Student: The target is a DUF3572 domain-containing protein from Alphaproteobacteria.

Target sequence: MREQGRARDNGPCMVRPDPAPDPETLALMALAYIAGDSDLLERFLALSGLDLEGLKARAQDPNLLGAILDFLLAHEPDLMAFASHSQVLPESIAAARRKLPGAAIID

Starting antibody Fv: VH: QVQLQQSGAELVKPGASVKLSCKASGYTFTFFYMYWVKQRPGQGLEWIGEIDPKNGETNFNEKFKSKATLTVDKSSSTAYMQLSSLTSEDSAVYYCTRHLFSPYWGQGTLVTVSA VL: DIQMTQSPASLSVSVGETVTITCRASENVIIFLAWYQQKQGKSPQLLVYAGNNLADGVPSRFSGSGSGTQYSLKINSLQSEDFGSYYCQHDLKSPVTFGGGTKLEIK

Predicted starting complex, target first:
Amino acid sequence: MREQGRARDNGPCMVRPDPAPDPETLALMALAYIAGDSDLLERFLALSGLDLEGLKARAQDPNLLGAILDFLLAHEPDLMAFASHSQVLPESIAAARRKLPGAAIID
Amino acid sequence: QVQLQQSGAELVKPGASVKLSCKASGYTFTFFYMYWVKQRPGQGLEWIGEIDPKNGETNFNEKFKSKATLTVDKSSSTAYMQLSSLTSEDSAVYYCTRHLFSPYWGQGTLVTVSA
Amino acid sequence: DIQMTQSPASLSVSVGETVTITCRASENVIIFLAWYQQKQGKSPQLLVYAGNNLADGVPSRFSGSGSGTQYSLKINSLQSEDFGSYYCQHDLKSPVTFGGGTKLEIK
């Protein structure tokens, strides 16, 4: 599923490839990825000091979205797993982080 | 290895109360709300309410506010739902499930209310 | 309160057909939308989380799509084991609600 084992062209993308998702969209994809993995989610909550209600309330807050990307960028195995899942380059994730305001979570 | 283990089936009389349990394991119990869901035979899923295990705070579907009481025991990682003043409309399977996006559901507890 | 309008309520189809079930939320649910499958006598099982992410072990013939207030679950090449009931659920804020369900029956 996450792997590039099948043909690189994943459907009728005959138009010029779309650019990477905008930073807020990519961060929401990261939030969804973290939320779907019980161990990742627990680590994020523990490190951030947030509870789930607080996380959901701030899901569109650019500062939280930046902190979500920081969480992945701080641990290479998590970063690589997310990048593979989302079919984006790790460099694109780092670039997206720089376009979001400062972190709401301690780095 | 997250598991939600529910208590066994209940056969009860109208007007009585019943207390159902849901024992959680394999995760940090206080990090996630516990949800309770009702399903009558052949019917859809109805969210009853939720409890925050950290502090015991609850929210309910309005339909169930006077029917259900939710509690937790943090030391045993167990959530409870008491259903009061039972009628035949309360005959259903009741599930617990963990917030958020949860593949983790209890196996369900059948409650049968019979005269 | 966020209302979930799911359609159709029932659907009679043959093995091999493609099925689409839709769910409309009365408010933007951001990413907090899930799809469940329930076979008779069993607990619900998560199919899709955060709108378009397949849960572990779910066959690739299932896909979720949509954003904001409009979501769809698609089953390509329906198999005999896919018959049962399907529910959407938002999980953005209390009260949490399920869609009314779709019963998928063999024609």

Tutor: All structures and effects described here come from a structural model, so they are predictions that no measurement has verified.

Student: Numbering sequentially along the heavy chain (HC) and light chain (LC), would LC Asn53→Gln compromise the hold on the target?

Tutor: Yes, it would likely weaken, so the starting design remains the running best. Both amides hydrogen-bond to target His85 from CDR-L2. Elsewhere, HC Phe31 loses touch with target Leu45, but the contacts offer no clear link to the longer side chain.

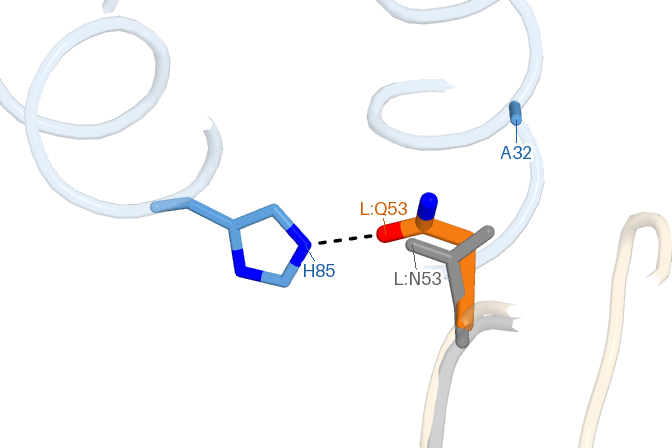
LC Asn53→Gln near target Ala32 and His85, with the old side chain gray, the new one orange and target residues blue. The close-ups each come from a single predicted structure, whose polar contacts are dashed; the text follows the consensus of the predictions, so the two can differ.

Student: Which binds more tightly, the LC Ile30→Lys variant or the running best?

Tutor: The running best, by a wide predicted margin. In CDR-L1, Ile30 rests against target Gln60, and with lysine the model cannot place the antibody reliably. A long, charged chain may be a poor substitute for a compact, nonpolar one here.

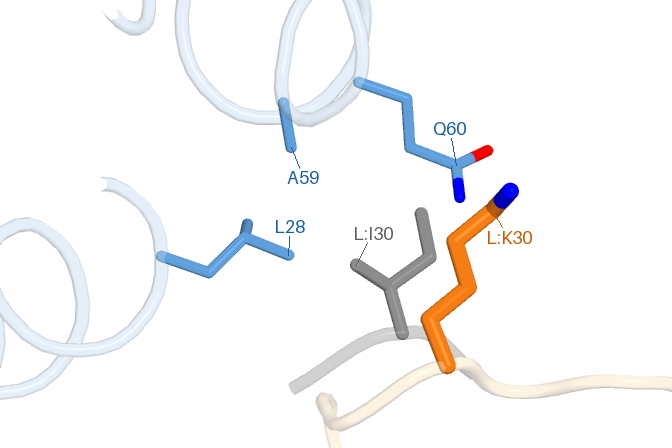
LC Ile30→Lys, laid onto the earlier design's pose, with target Leu28, Ala59 and Gln60.

Student: What happens to binding with LC Ile31→Met?

Tutor: It probably deteriorates sharply. This CDR-L1 isoleucine sits on a hydrophobic helical patch formed by target Leu28, Leu31 and Ala32. Methionine is nonpolar too, yet leaves the binding mode uncertain, which suggests that the patch needs the shorter, branched shape.

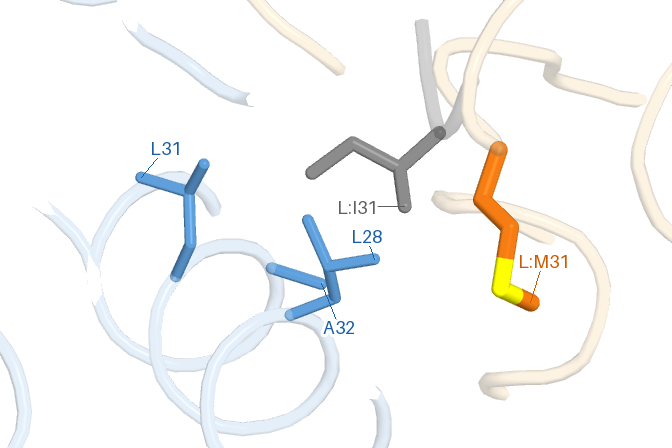
LC Ile31→Met with target Leu28, Leu31 and Ala32.

Student: Would LC Tyr49→Asn loosen the hold?

Tutor: Very likely, and severely. Tyr49 is a framework residue, but it lies against target Gly36. Glycine has no side chain, so a broad ring can approach the helix closely. Asparagine presumably cannot cover that surface, and no dependable arrangement emerges.

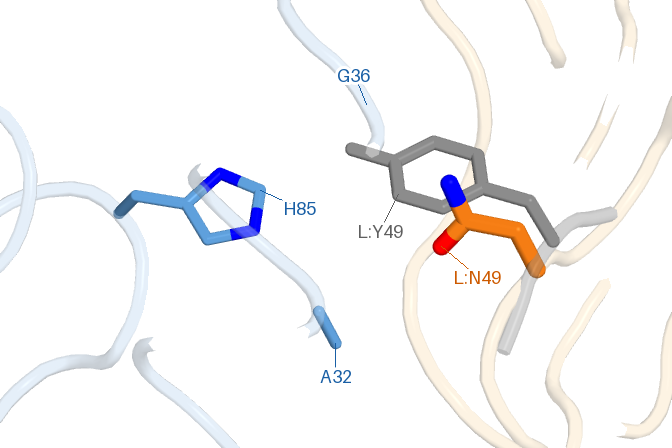
LC Tyr49→Asn with target Ala32, Gly36 and His85.

Student: How does LC Asp91→Gly compare with the running best?

Tutor: It is predicted to bind far less tightly. From CDR-L3, Asp91 holds target Lys56 through a salt bridge and a backbone hydrogen bond. Glycine removes the charge and may loosen the loop, either of which could explain why the model no longer settles on a complex.

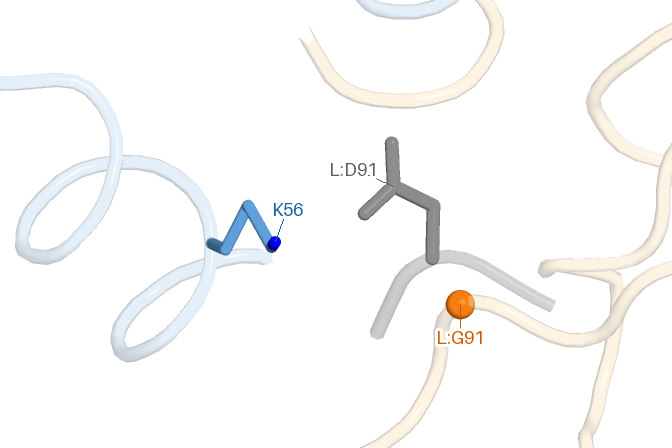
LC Asp91→Gly, superimposed on the earlier design's pose, with target Lys56.

Student: What does HC Arg98→Ile do to binding?

Tutor: Binding probably suffers badly. Arg98, at the base of CDR-H3, hydrogen-bonds to target Ser38. Isoleucine has neither the reach nor a polar tip to do that, and the variant's position on the target becomes doubtful.

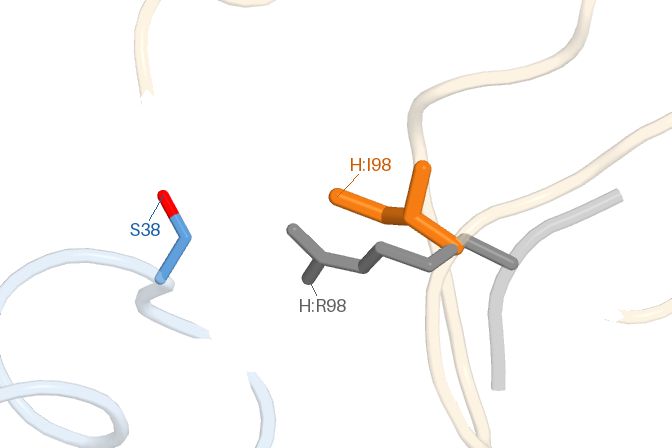
HC Arg98→Ile with target Ser38.

Student: Would HC Phe101→Thr compromise the hold?

Tutor: Yes, the expected loss is large. The CDR-H3 ring covers target Ala35, whose small side chain leaves room for a bulky partner. Threonine probably leaves that space unfilled, and it yields no trustworthy docking. The starting design is still the running best.

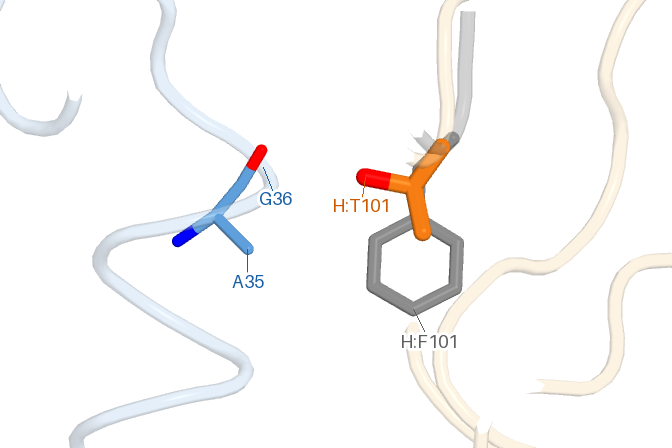
HC Phe101→Thr, overlaid on the earlier design's pose, with target Ala35 and Gly36.

Student: Between HC Pro103→Met and the running best, which binds more tightly?

Tutor: The variant does, according to the prediction. Proline at this CDR-H3 position makes no lasting contact with the target, whereas methionine reaches target Gly36. The gain plausibly comes from covering more of the exposed helix, though removing proline may also relax the loop. Met103 is carried forward in the new running best.

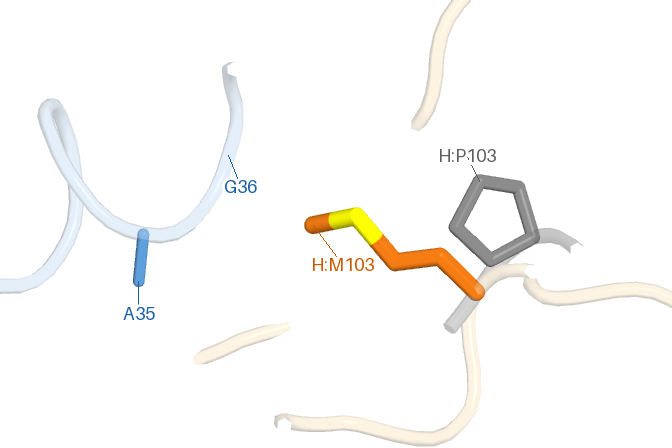
HC Pro103→Met with target Ala35 and Gly36.

Student: What happens when that design carries HC Arg98→Thr?

Tutor: Binding probably deteriorates, so arginine stays. The hydrogen bond to target Ser38 disappears, and threonine finds no stable partner on the target. Its neighbors adjust: HC His99 trades target Leu52 for Ser38, HC Leu100 meets target Ala35, and HC Tyr35 hydrogen-bonds to target Lys56. These additions apparently fail to make up for the arginine.

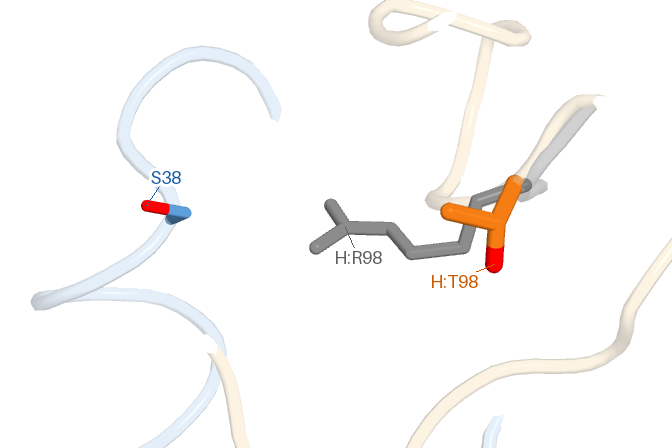
HC Arg98→Thr with target Ser38.

Student: With HC Met103 in place, would LC Asn53→Gln weaken the hold?

Tutor: Unlikely; the hold probably stays about the same, and the mutation is not adopted. The hydrogen bond to target His85 survives again, while HC Tyr104 slips away from target Ser38. The earlier penalty may depend on the surrounding design, but glutamine offers no advantage in either step.

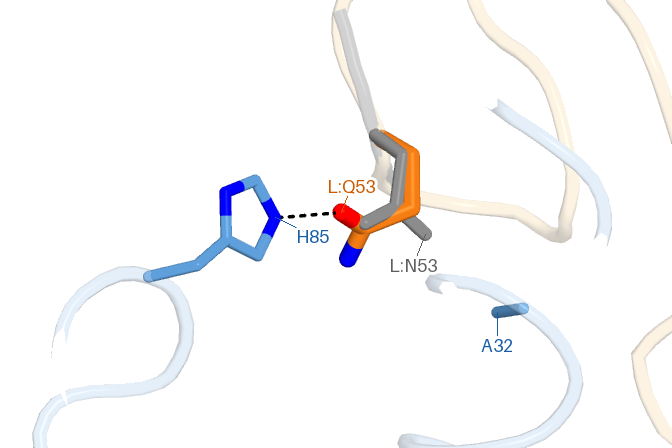
LC Asn53→Gln with target Ala32 and His85.

Student: Which is tighter, HC Phe31→His or the running best?

Tutor: The running best is expected to be. In CDR-H1, Phe31 spreads across target Glu42, Leu45 and Ala46. Histidine gives up that packing for a hydrogen bond to Glu42, and HC Tyr104 loses contact with target Ser38. Nonpolar coverage seems worth more here than a polar bond that must compete with water.

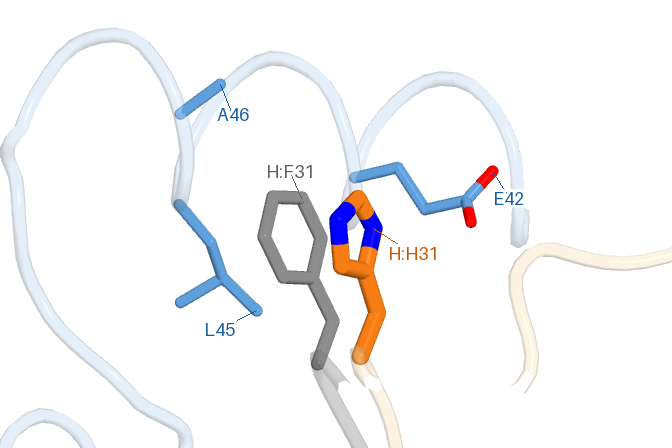
HC Phe31→His with target Glu42, Leu45 and Ala46.

Student: How does binding respond to LC Ile30→Leu?

Tutor: It probably weakens, and isoleucine is retained. In the running best, Ile30 touches target Leu28, Ala59 and Gln60, but leucine keeps only Gln60. The two side chains are the same size, so the likely cause is that leucine branches farther from the backbone.

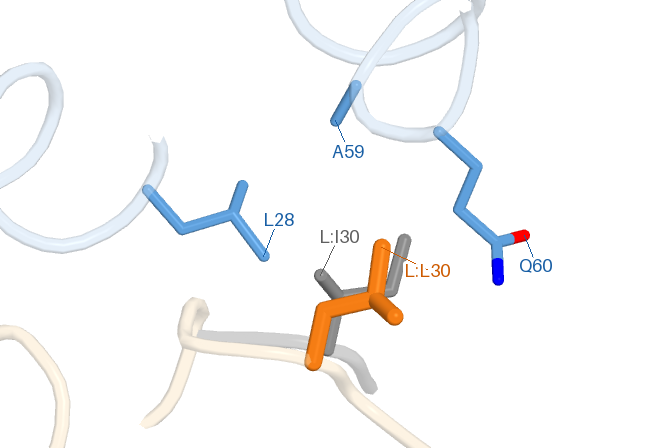
LC Ile30→Leu with target Leu28, Ala59 and Gln60.

Student: Would HC Tyr33→Asp compromise the hold?

Tutor: Unlikely; the hold would probably tighten, and this becomes the running best. The CDR-H1 tyrosine leans on target Glu53, while aspartate puts a negative charge near that same acid, which should ordinarily repel. Meanwhile HC His99 regains a hydrogen bond to target Lys56 that it had in the starting design, and HC Phe31 loses target Leu45. Removing the ring may let neighbors settle better, but the contacts do not fully explain the gain.

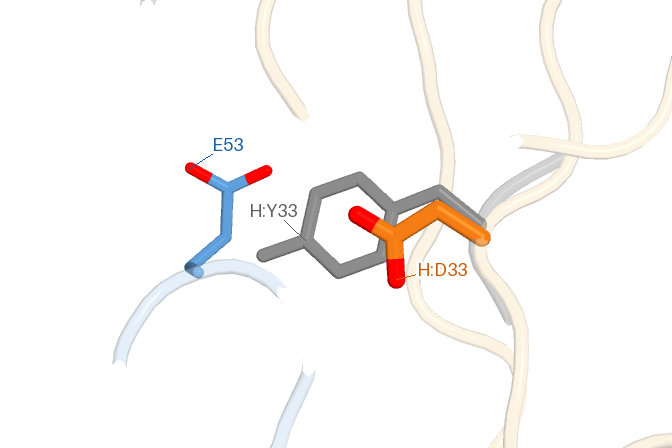
HC Tyr33→Asp with target Glu53.

Student: Set HC His99→Met against that running best. Which binds more tightly?

Tutor: The prediction favors the variant, so Met99 is carried forward. In CDR-H3, histidine lies against target Leu52 and Lys56 and hydrogen-bonds to the lysine. Methionine keeps the packing without the bond. HC Leu100 now also contacts Lys56, and HC Phe31 recovers target Leu45. A flexible, nonpolar chain probably fits well between the leucine and the lysine's hydrocarbon stem.

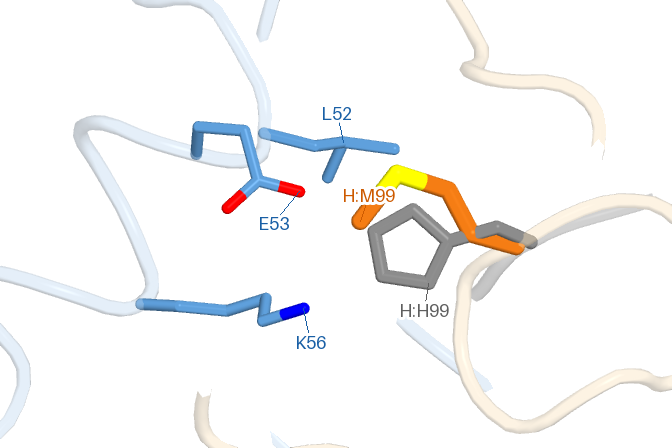
HC His99→Met with target Leu52, Glu53 and Lys56.

Student: What happens to binding with HC Arg98→Leu?

Tutor: It probably drops steeply, and the mutation is discarded. Leucine cannot bond to target Ser38 and makes no persistent target contact, while HC Phe31 loses target Leu45. HC Lys54 gains a salt bridge to target Asp51, HC Met99 meets target Glu53, and HC Leu100 meets target Ala35, apparently without compensating. Isoleucine, threonine and leucine all lack arginine's long reach and charged tip, which may be their shared problem.

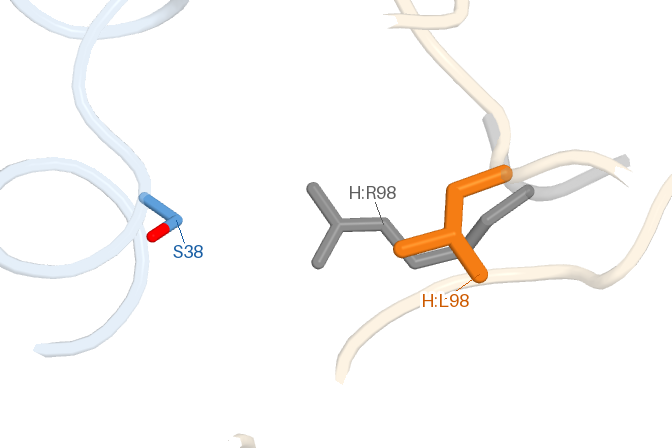
HC Arg98→Leu with target Ser38.

Student: Would LC Ile30→Val weaken the hold?

Tutor: Unlikely; it probably stays level, and the running best keeps isoleucine. Valine preserves the contacts that Ile30 makes in this design, with target Leu28 and Gln60. Both residues branch right beside the backbone, unlike leucine and lysine, so that shape seems to be what the position needs.

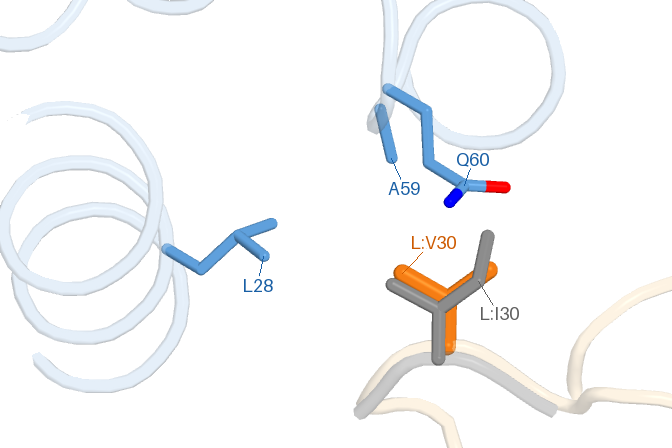
LC Ile30→Val with target Leu28, Ala59 and Gln60.

Student: Which binds better, HC Phe32→Ser or the running best?

Tutor: The running best has the stronger predicted binding and stays. This CDR-H1 ring nestles among target Leu41, Glu42 and Leu52, whereas serine only grazes Leu52. HC Arg98 also loses its bond to target Ser38. New contacts appear: a backbone hydrogen bond between HC Phe31 and target Leu52, a salt bridge from HC Lys54 to target Asp51, and HC Met99 against target Glu53. They seem a poor exchange for a filled hydrophobic site.

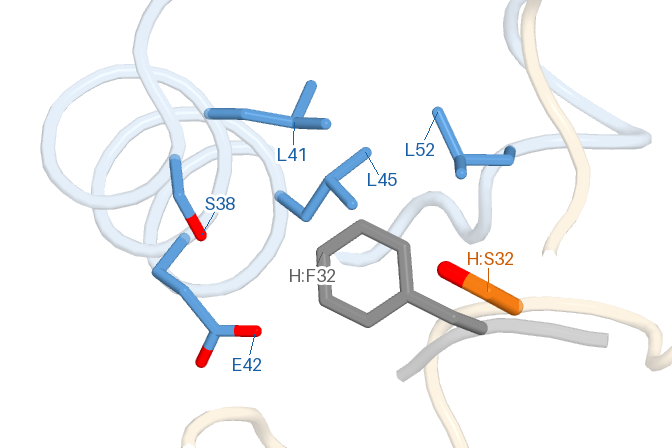
HC Phe32→Ser with target Ser38, Leu41, Glu42, Leu45 and Leu52.

Student: What becomes of binding with LC Phe32→Val?

Tutor: It probably deteriorates greatly, so phenylalanine remains. From CDR-L1, the ring lies against target Lys56 and Ala59, and valine keeps no regular contact with the target. HC Leu100 also loses Lys56, and LC Ile30 loses target Leu28 and Gln60, suggesting that the ring supports packing by both chains.

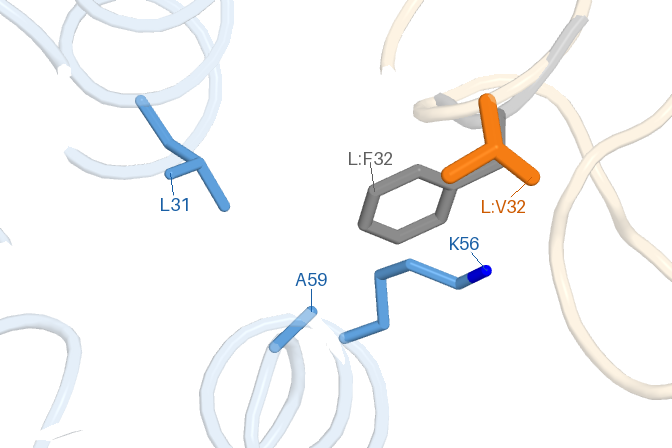
LC Phe32→Val with target Leu31, Lys56 and Ala59.

Student: Which design is best overall?

Tutor: The one carrying HC Pro103→Met, HC Tyr33→Asp and HC His99→Met, with an unchanged light chain. Its interface is modelled with confidence, and it is predicted to bind far better than the starting design.

Final sequence: VH: QVQLQQSGAELVKPGASVKLSCKASGYTFTFFDMYWVKQRPGQGLEWIGEIDPKNGETNFNEKFKSKATLTVDKSSSTAYMQLSSLTSEDSAVYYCTRMLFSMYWGQGTLVTVSA VL: DIQMTQSPASLSVSVGETVTITCRASENVIIFLAWYQQKQGKSPQLLVYAGNNLADGVPSRFSGSGSGTQYSLKINSLQSEDFGSYYCQHDLKSPVTFGGGTKLEIK

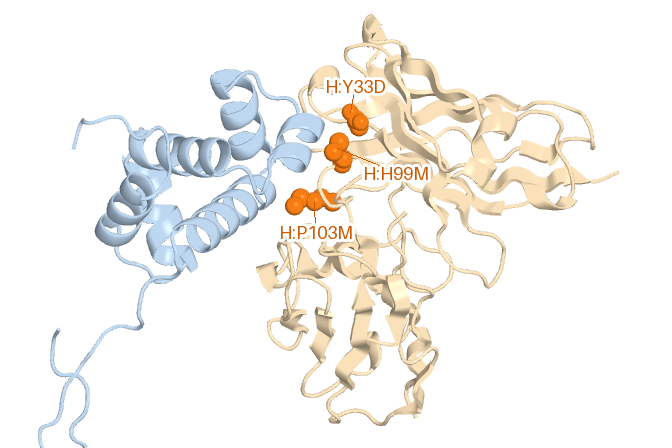
The whole final complex, with the target pale blue, the binder pale orange and the side chains that differ from the start as orange spheres.

Student: So what does this target want from a binder?

Tutor: The predictions favor close nonpolar coverage of its helices. Aromatic rings suit HC Phe31 and HC Phe32 along the target surface from Leu41 to Leu52, HC Phe101 over target Ala35, LC Tyr49 over target Gly36, and LC Phe32 beside target Lys56 and Ala59. Methionine suits HC 99, against target Leu52 and Lys56, and HC 103, against target Gly36. Near target Leu28 and Leu31, they favor isoleucine at LC 31 and isoleucine or valine at LC 30.

Among polar contacts, they favor keeping HC Arg98 for target Ser38 and LC Asp91 for target Lys56. HC Thr28 also bonds to target Glu42, and HC Tyr35 to target Lys56, though neither is tested by mutation. An amide at LC 53 reaches target His85, with no benefit from lengthening it. Aspartate is preferred to tyrosine at HC 33, but that is no general case for pairing like charges.

They argue against replacing those key rings with smaller or more polar residues, removing the charged anchors, or assuming that similar hydrophobic side chains are interchangeable. Added hydrogen bonds and salt bridges do not appear to repay the loss of well-fitted packing.